An aspartate on one helix of the target, a HEPN domain protein from Bacillota, sits under a cluster of side chains from the starting nanobody's CDR1 and CDR2.

Target sequence: MDLASAEHLLNMHPTPMEVICYHCQQSAEKYLKSYLVLRGKNPPKTHDLDELCKLCSETHDGFGKVADHCSDLTAYGVQTRYPMGLTLEERDTSQALNGARAIREFILALAAELAG

Starting binder: QVQLVETGGGLVQAGGSLRLSCAASGRPISEFFMAWFRQAPGTEREFVALIMNLGSSVYADSVKGRFVISRDNDKNMAYLQMNSLKSEDTAIYYCGALRSGVSLGPDLVSKVLYWGQGTQVTVSS

Modelled complex:
Amino acid sequence: MDLASAEHLLNMHPTPMEVICYHCQQSAEKYLKSYLVLRGKNPPKTHDLDELCKLCSETHDGFGKVADHCSDLTAYGVQTRYPMGLTLEERDTSQALNGARAIREFILALAAELAG
Amino acid sequence: QVQLVETGGGLVQAGGSLRLSCAASGRPISEFFMAWFRQAPGTEREFVALIMNLGSSVYADSVKGRFVISRDNDKNMAYLQMNSLKSEDTAIYYCGALRSGVSLGPDLVSKVLYWGQGTQVTVSS
């Protein structure tokens, strides 16, 4: 699971902040796509979490609370190297983890409501 | 439409500091990632710094540790604090607005939706 991988990597030295943020993006992507499938929609083949979040919000009003997390996490997508370099701090990694956790918790809560 | 206006450029001695401002109108900057780019004569426009919706920021290697990007959504402003300036920092600096959720890949210049007109920064030795 991508989020579990991100949390495990926090203990490595040097801390692989880019890889951690990448896994946060991947976790959020999978949860958002899973929610679309639960609502009977065919998720697009995209890594753009802002696009996925907008599609999810068509069926539920609560996605506004995770929208900024989706936008920011998209920045950490598939690219593992940037021509300009990427300078991340521990604060940025913590914010990415908090965002991935918030999206996970929100989607799991919605899935539980649909099952009940 | 979004209009972006940069201010704060000028002449400064090496080792000095300068703060650039970018005033946006038309739409709230909360809808965008905000970024600074620069272009020296005879070169391509290059990425300097970007700030995301929740305040996470990324920097070009050449400016990391010296420049700080920030945003004030209430005032519809973005800023670039430039410290420890070098002659190599001499350029026209441009504010850019990018779609929130843009992926940080190569060629961020091509992903800019709205550009400012630029402000000249000249660092003398």

Numbering runs sequentially along each chain, not by an antibody scheme. The aspartate is target D72. All structures and binding changes here are computed, not measured. Each mutant is built from and compared with the reference, the best design so far.

## Mutant 1

F33->I replaces a CDR1 ring lying against target S71, D72 and A75. With this edit, the binder may well bind far less avidly, and the reference stays. The mutant cannot be placed reliably, perhaps because a branched chain covers this helix face less well than a flat ring.

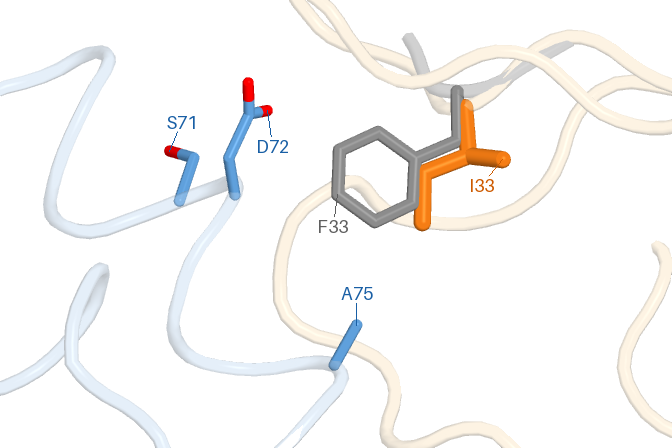
F33->I beside target S71, D72 and A75, with the old side chain gray, the new one orange and the target blue. Only one of the repeated predictions is pictured each time, with dashes for its possible hydrogen bonds; only those that persist from model to model count as bonds in the text.

## Mutant 2

S103->Q lengthens a CDR3 residue that only grazes target T74 and A75. Carrying it, the binder is predicted to bind better and becomes the reference. Q103 rests against target T74 and V78, probably reaching surface that serine cannot. The backbone of binder S57 also gains a hydrogen bond to target D92.

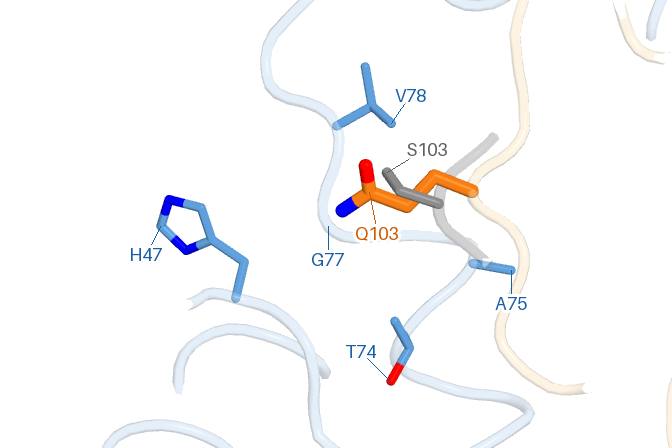
S103->Q with target T74, A75 and V78.

## Mutant 3

S56->L alters a CDR2 serine touching target D92. As a result, predicted affinity decreases sharply, and the edit is dropped. No dependable complex emerges. A bulky nonpolar group may crowd the carboxylate and displace its water.

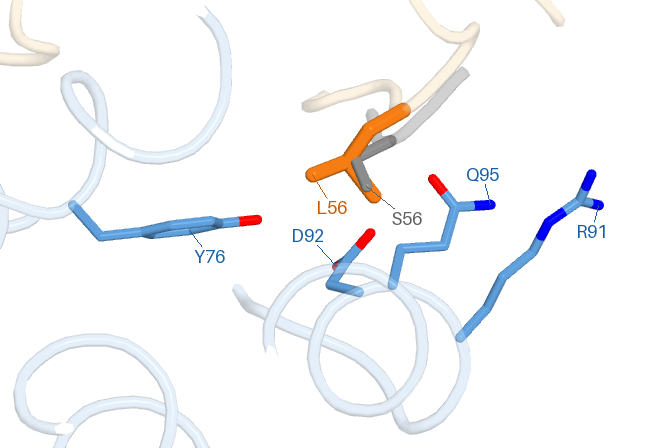
S56->L near target D92 and Q95.

## Mutant 4

F33->L removes the ring over target S71 and D72, while G101->D changes a CDR3 glycine skimming target D50, S71, T74 and A75. Given both, modelled binding drops steeply, so the reference stands. The binder's position is uncertain. Losing the ring could be responsible, as could adding negative charge near target D50.

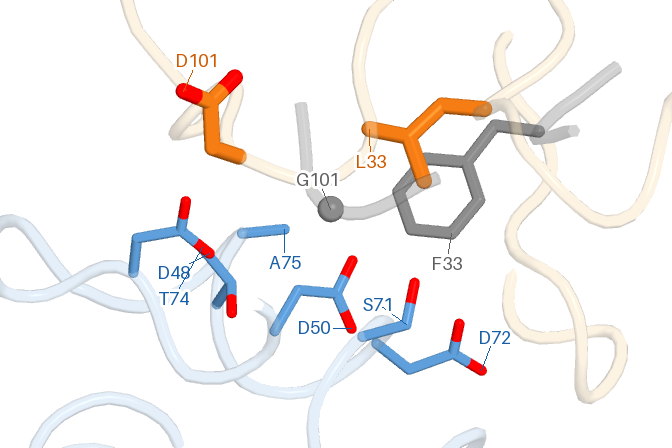
F33->L and G101->D among target D50, S71, D72 and T74.

## Mutant 5

L54->I and S56->T both edit CDR2. Binder L54 lies against target D68, H69 and D72, its backbone hydrogen-bonding to D72 and Q95, and binder S56 touches target D92. Calculations indicate that the pair strongly disfavors complex formation, and neither edit is kept. No trustworthy arrangement results. Both residues branch next to the backbone, which may strain a closely fitted loop.

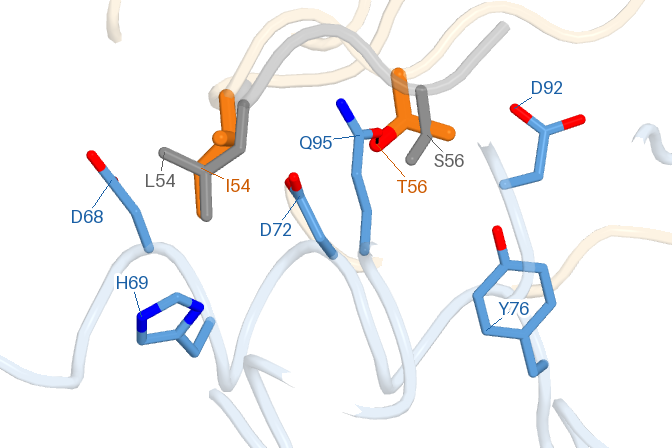
L54->I and S56->T facing target D68, H69, D72 and D92.

## Mutant 6

L54->R puts a charge where leucine meets target D68, H69 and D72. S57->L changes a CDR2 residue whose backbone bonds to target D92. With these edits, the binder may well bind much less avidly, and the reference is unchanged. The docking is unreliable. Nearby aspartates might seem to invite arginine, but leucine's fit may matter more, or the second edit may be at fault.

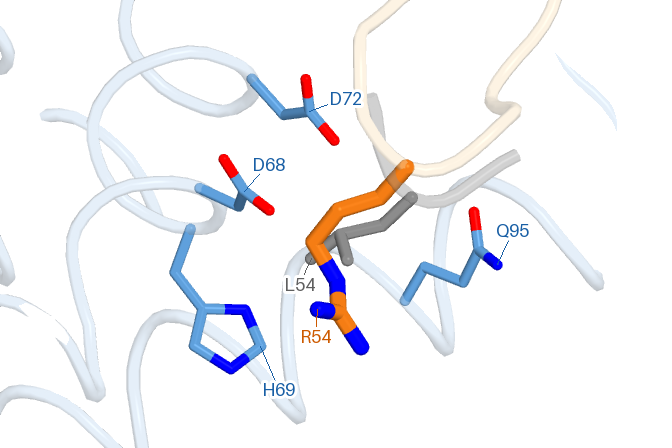
L54->R beside target D68, H69 and D72.

## Mutant 7

L54->N makes the same contact with target D68, H69 and D72 polar. G105->V adds bulk to a CDR3 glycine that brushes target P83 and L86. Carrying both, the binder is predicted to bind far worse and is set aside. It finds no clear placement. Lost nonpolar contact and a stiffer CDR3 are both plausible causes.

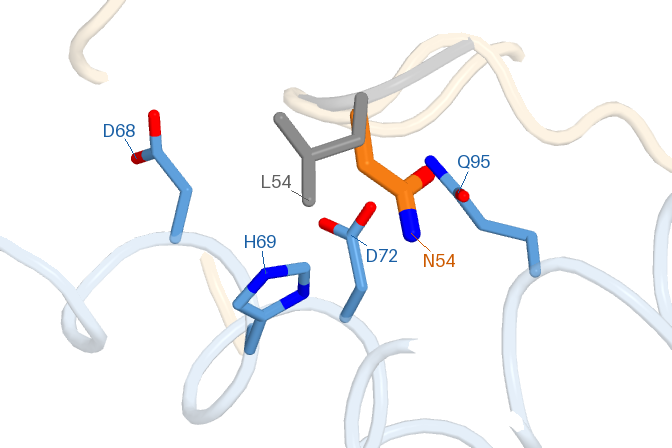
L54->N, laid onto the earlier design's pose, with target D68, H69 and D72.

## Mutant 8

M52->L shortens a CDR2 side chain touching target D72, A75 and Y76. S57->R changes the residue whose backbone bonds to target D92. As a result, computed affinity increases, and both edits enter the reference.

Binder R57 keeps that backbone bond and forms a salt bridge with target E89, despite the like charge of target R91 nearby. Binder L52 retains target D72 and A75. Binder V58 gains contact with target L88, while binder N53 loses target D68. The salt bridge is a likely contributor, though neither edit is tested alone.

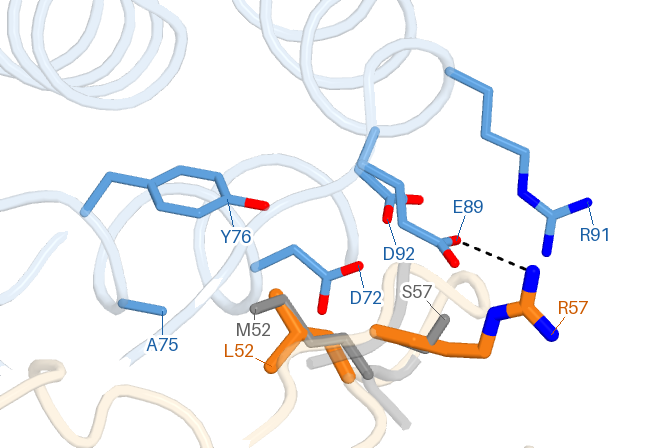
M52->L and S57->R with target D72, A75, E89 and R91.

## Mutant 9

F33->W enlarges the ring over target S71 and D72. Given this edit, predicted binding drops, and phenylalanine stays. W33 hydrogen-bonds to target D72 and touches A75, and binder N53 and L54 pick up contacts. However, binder L52, V58 and D61 lose their links to target A75, L88 and T87, respectively. The larger ring may shift the binder at a cost the new bond cannot repay.

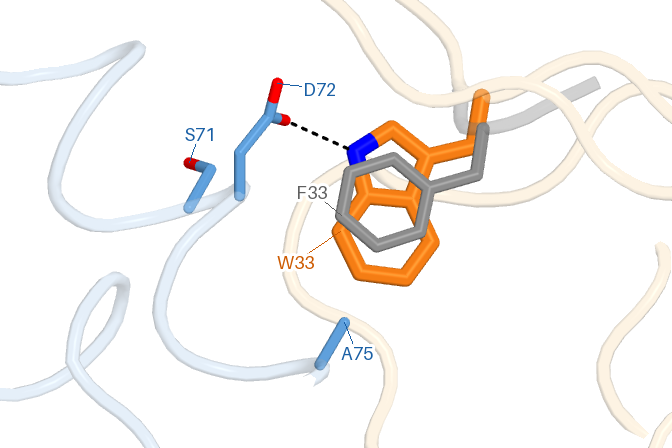
F33->W over target S71, D72 and A75.

## Mutant 10

Y59->F removes a hydroxyl from a CDR2 residue that pairs, backbone to backbone, with target T87. Calculations indicate that this favors complex formation, and the mutant becomes the reference. F59 keeps the pairing and leans on target E89, while binder N53 regains its hydrogen bond to target D68. The plain ring may settle more easily against the glutamate's carbon chain.

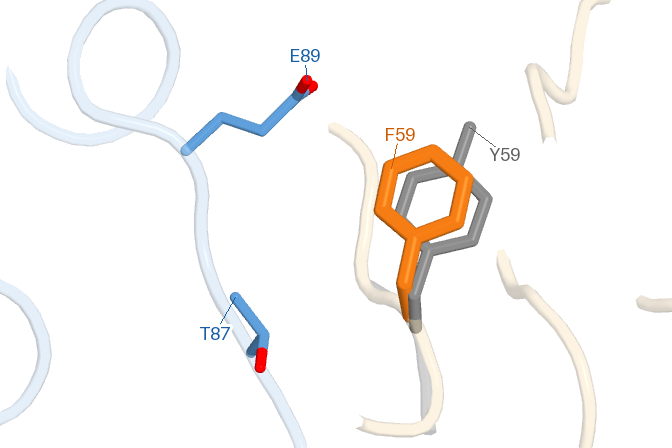
Y59->F beside target T87 and E89.

## Mutant 11

L54->V shortens the side chain on target D68, H69 and D72, and S56->T adds a methyl beside target D92. With this pair, the binder may well bind far less avidly, so the reference holds. The modelled complex is too uncertain to read. As in mutant 5, branching near the backbone is a suspect, and the shared threonine could explain both results.

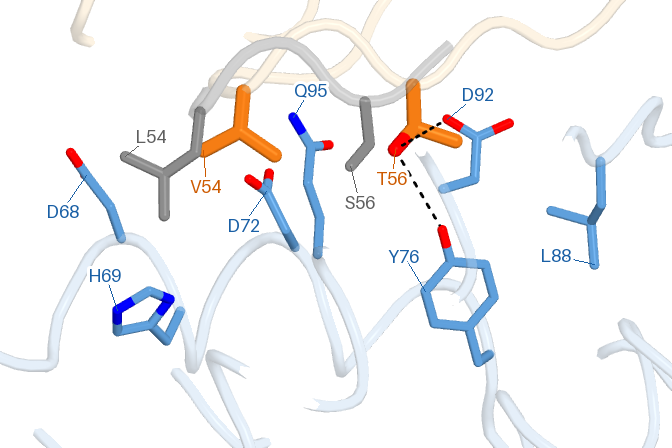
L54->V and S56->T near target D68, H69, D72 and D92.

## Mutant 12

F33->Y and F59->Y add hydroxyls to two rings, one on target S71 and D72, the other by target T87 and E89. Carrying them, the binder is expected to bind much worse, and both are discarded. Y33 bonds to the backbone of target S71 and touches D72 and A75, but Y59 leaves target E89. Binder L52 loses target A75, and binder N53 its bond to target D68. Undoing mutant 10 probably contributes, and Y33 may disturb its neighbor L52 as tryptophan seems to.

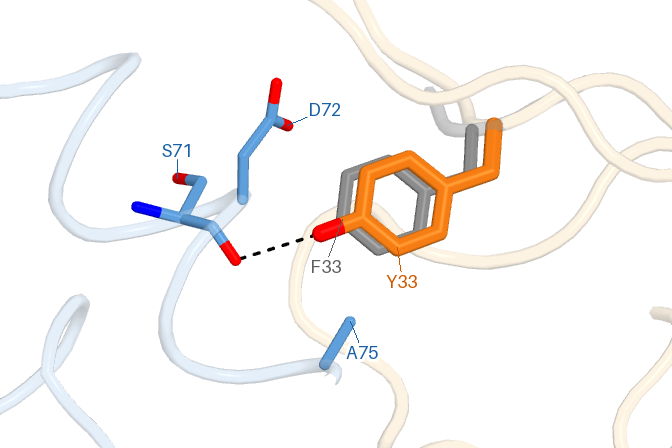
F33->Y over target S71, D72 and A75.

## Mutant 13

N53->L replaces a CDR2 residue that hydrogen-bonds to target D68 and, through its backbone, to D72. S100->R extends a CDR3 serine in faint contact with target D50 and S71. As a result, predicted affinity increases, and the reference takes both edits.

Binder R100 forms salt bridges with target D50 and D68, and both touches and hydrogen-bonds to S71. Binder L53 lies against target D68 and D72, keeping the backbone bond. Arginine plausibly suits this acidic patch and takes over asparagine's polar role, though the edits' effects cannot be separated.

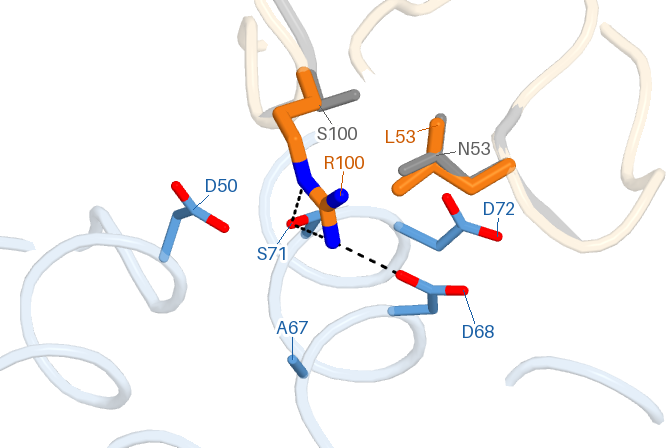
N53->L and S100->R with target D50, D68, S71 and D72.

## Mutant 14

L53->T changes the leucine on target D68 and D72, and G101->T enlarges a glycine grazing target S71 and T74. Given both, modelled binding drops heavily, and neither is retained. Binder T53 trades packing against target D72 for a hydrogen bond. Binder T101 presses on target D48, which loses its salt bridge to binder R99. Threonine may displace that bridge, a loss apparently not offset by new contacts from binder R100 and P106.

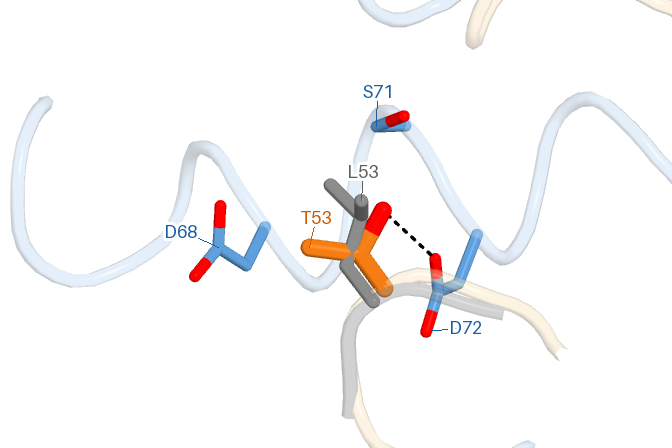
L53->T beside target D68, S71 and D72.

## Mutant 15

F33->V and L52->V shrink two side chains on target D72, which also touch target S71 and A75, respectively. Calculations indicate that they disfavor complex formation, and the reference stays. V33 makes no lasting contact, and V52 reaches only target D72. Binder L53 loses target D72, while hydrogen bonds from CDR3 rearrange. Valines are probably too short to cover this helix face.

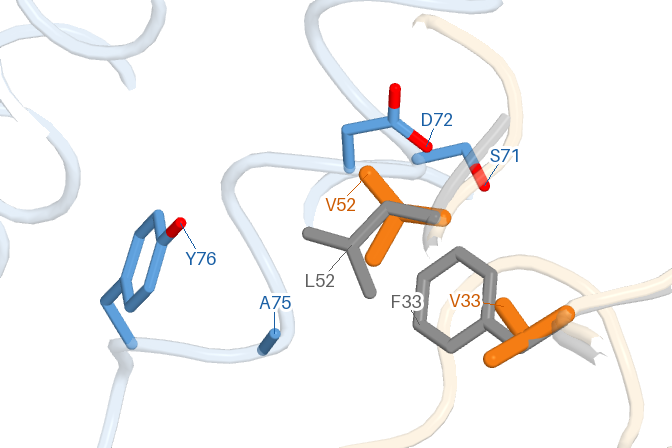
F33->V and L52->V facing target S71, D72 and A75.

## Design preferences

The best design is mutant 13, carrying M52->L, N53->L, S57->R, Y59->F, S100->R and S103->Q. It is predicted to bind far better than the start, with a confidently modelled interface.

Final binder: QVQLVETGGGLVQAGGSLRLSCAASGRPISEFFMAWFRQAPGTEREFVALILLLGSRVFADSVKGRFVISRDNDKNMAYLQMNSLKSEDTAIYYCGALRRGVQLGPDLVSKVLYWGQGTQVTVSS

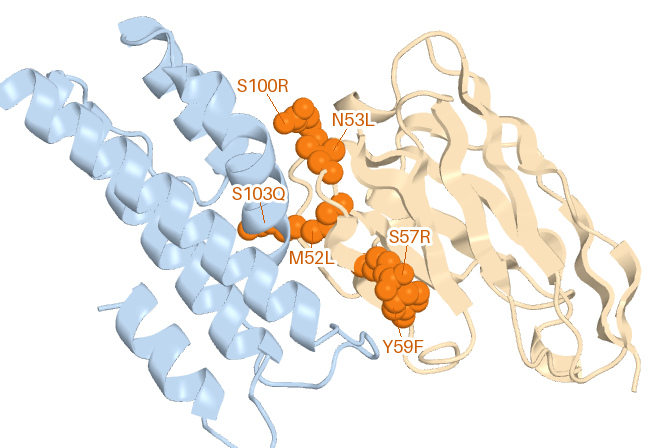
The final complex, with the target pale blue, the binder pale orange and side chains that differ from the start as orange spheres.

The predictions favor nonpolar cover around target D72: phenylalanine at binder position 33 and leucines at 52, 53 and 54, with the backbones of the last two bonding to the aspartate. At the acidic edges they favor arginines, with binder R57 reaching target E89, R99 reaching D48, and R100 reaching D50 and D68. Binder F59 and D61 pair with the backbone of the target loop at T87 and G85. Binder Q103 spans target T74 and V78, and binder L104 rests on target A75 and Y76.

The predictions argue against resizing the ring at binder position 33, even for an extra hydrogen bond, and against bulk at 56, where serine fares best. Replacing binder L54, G101 or G105 also looks unfavorable, although those edits appear only in pairs.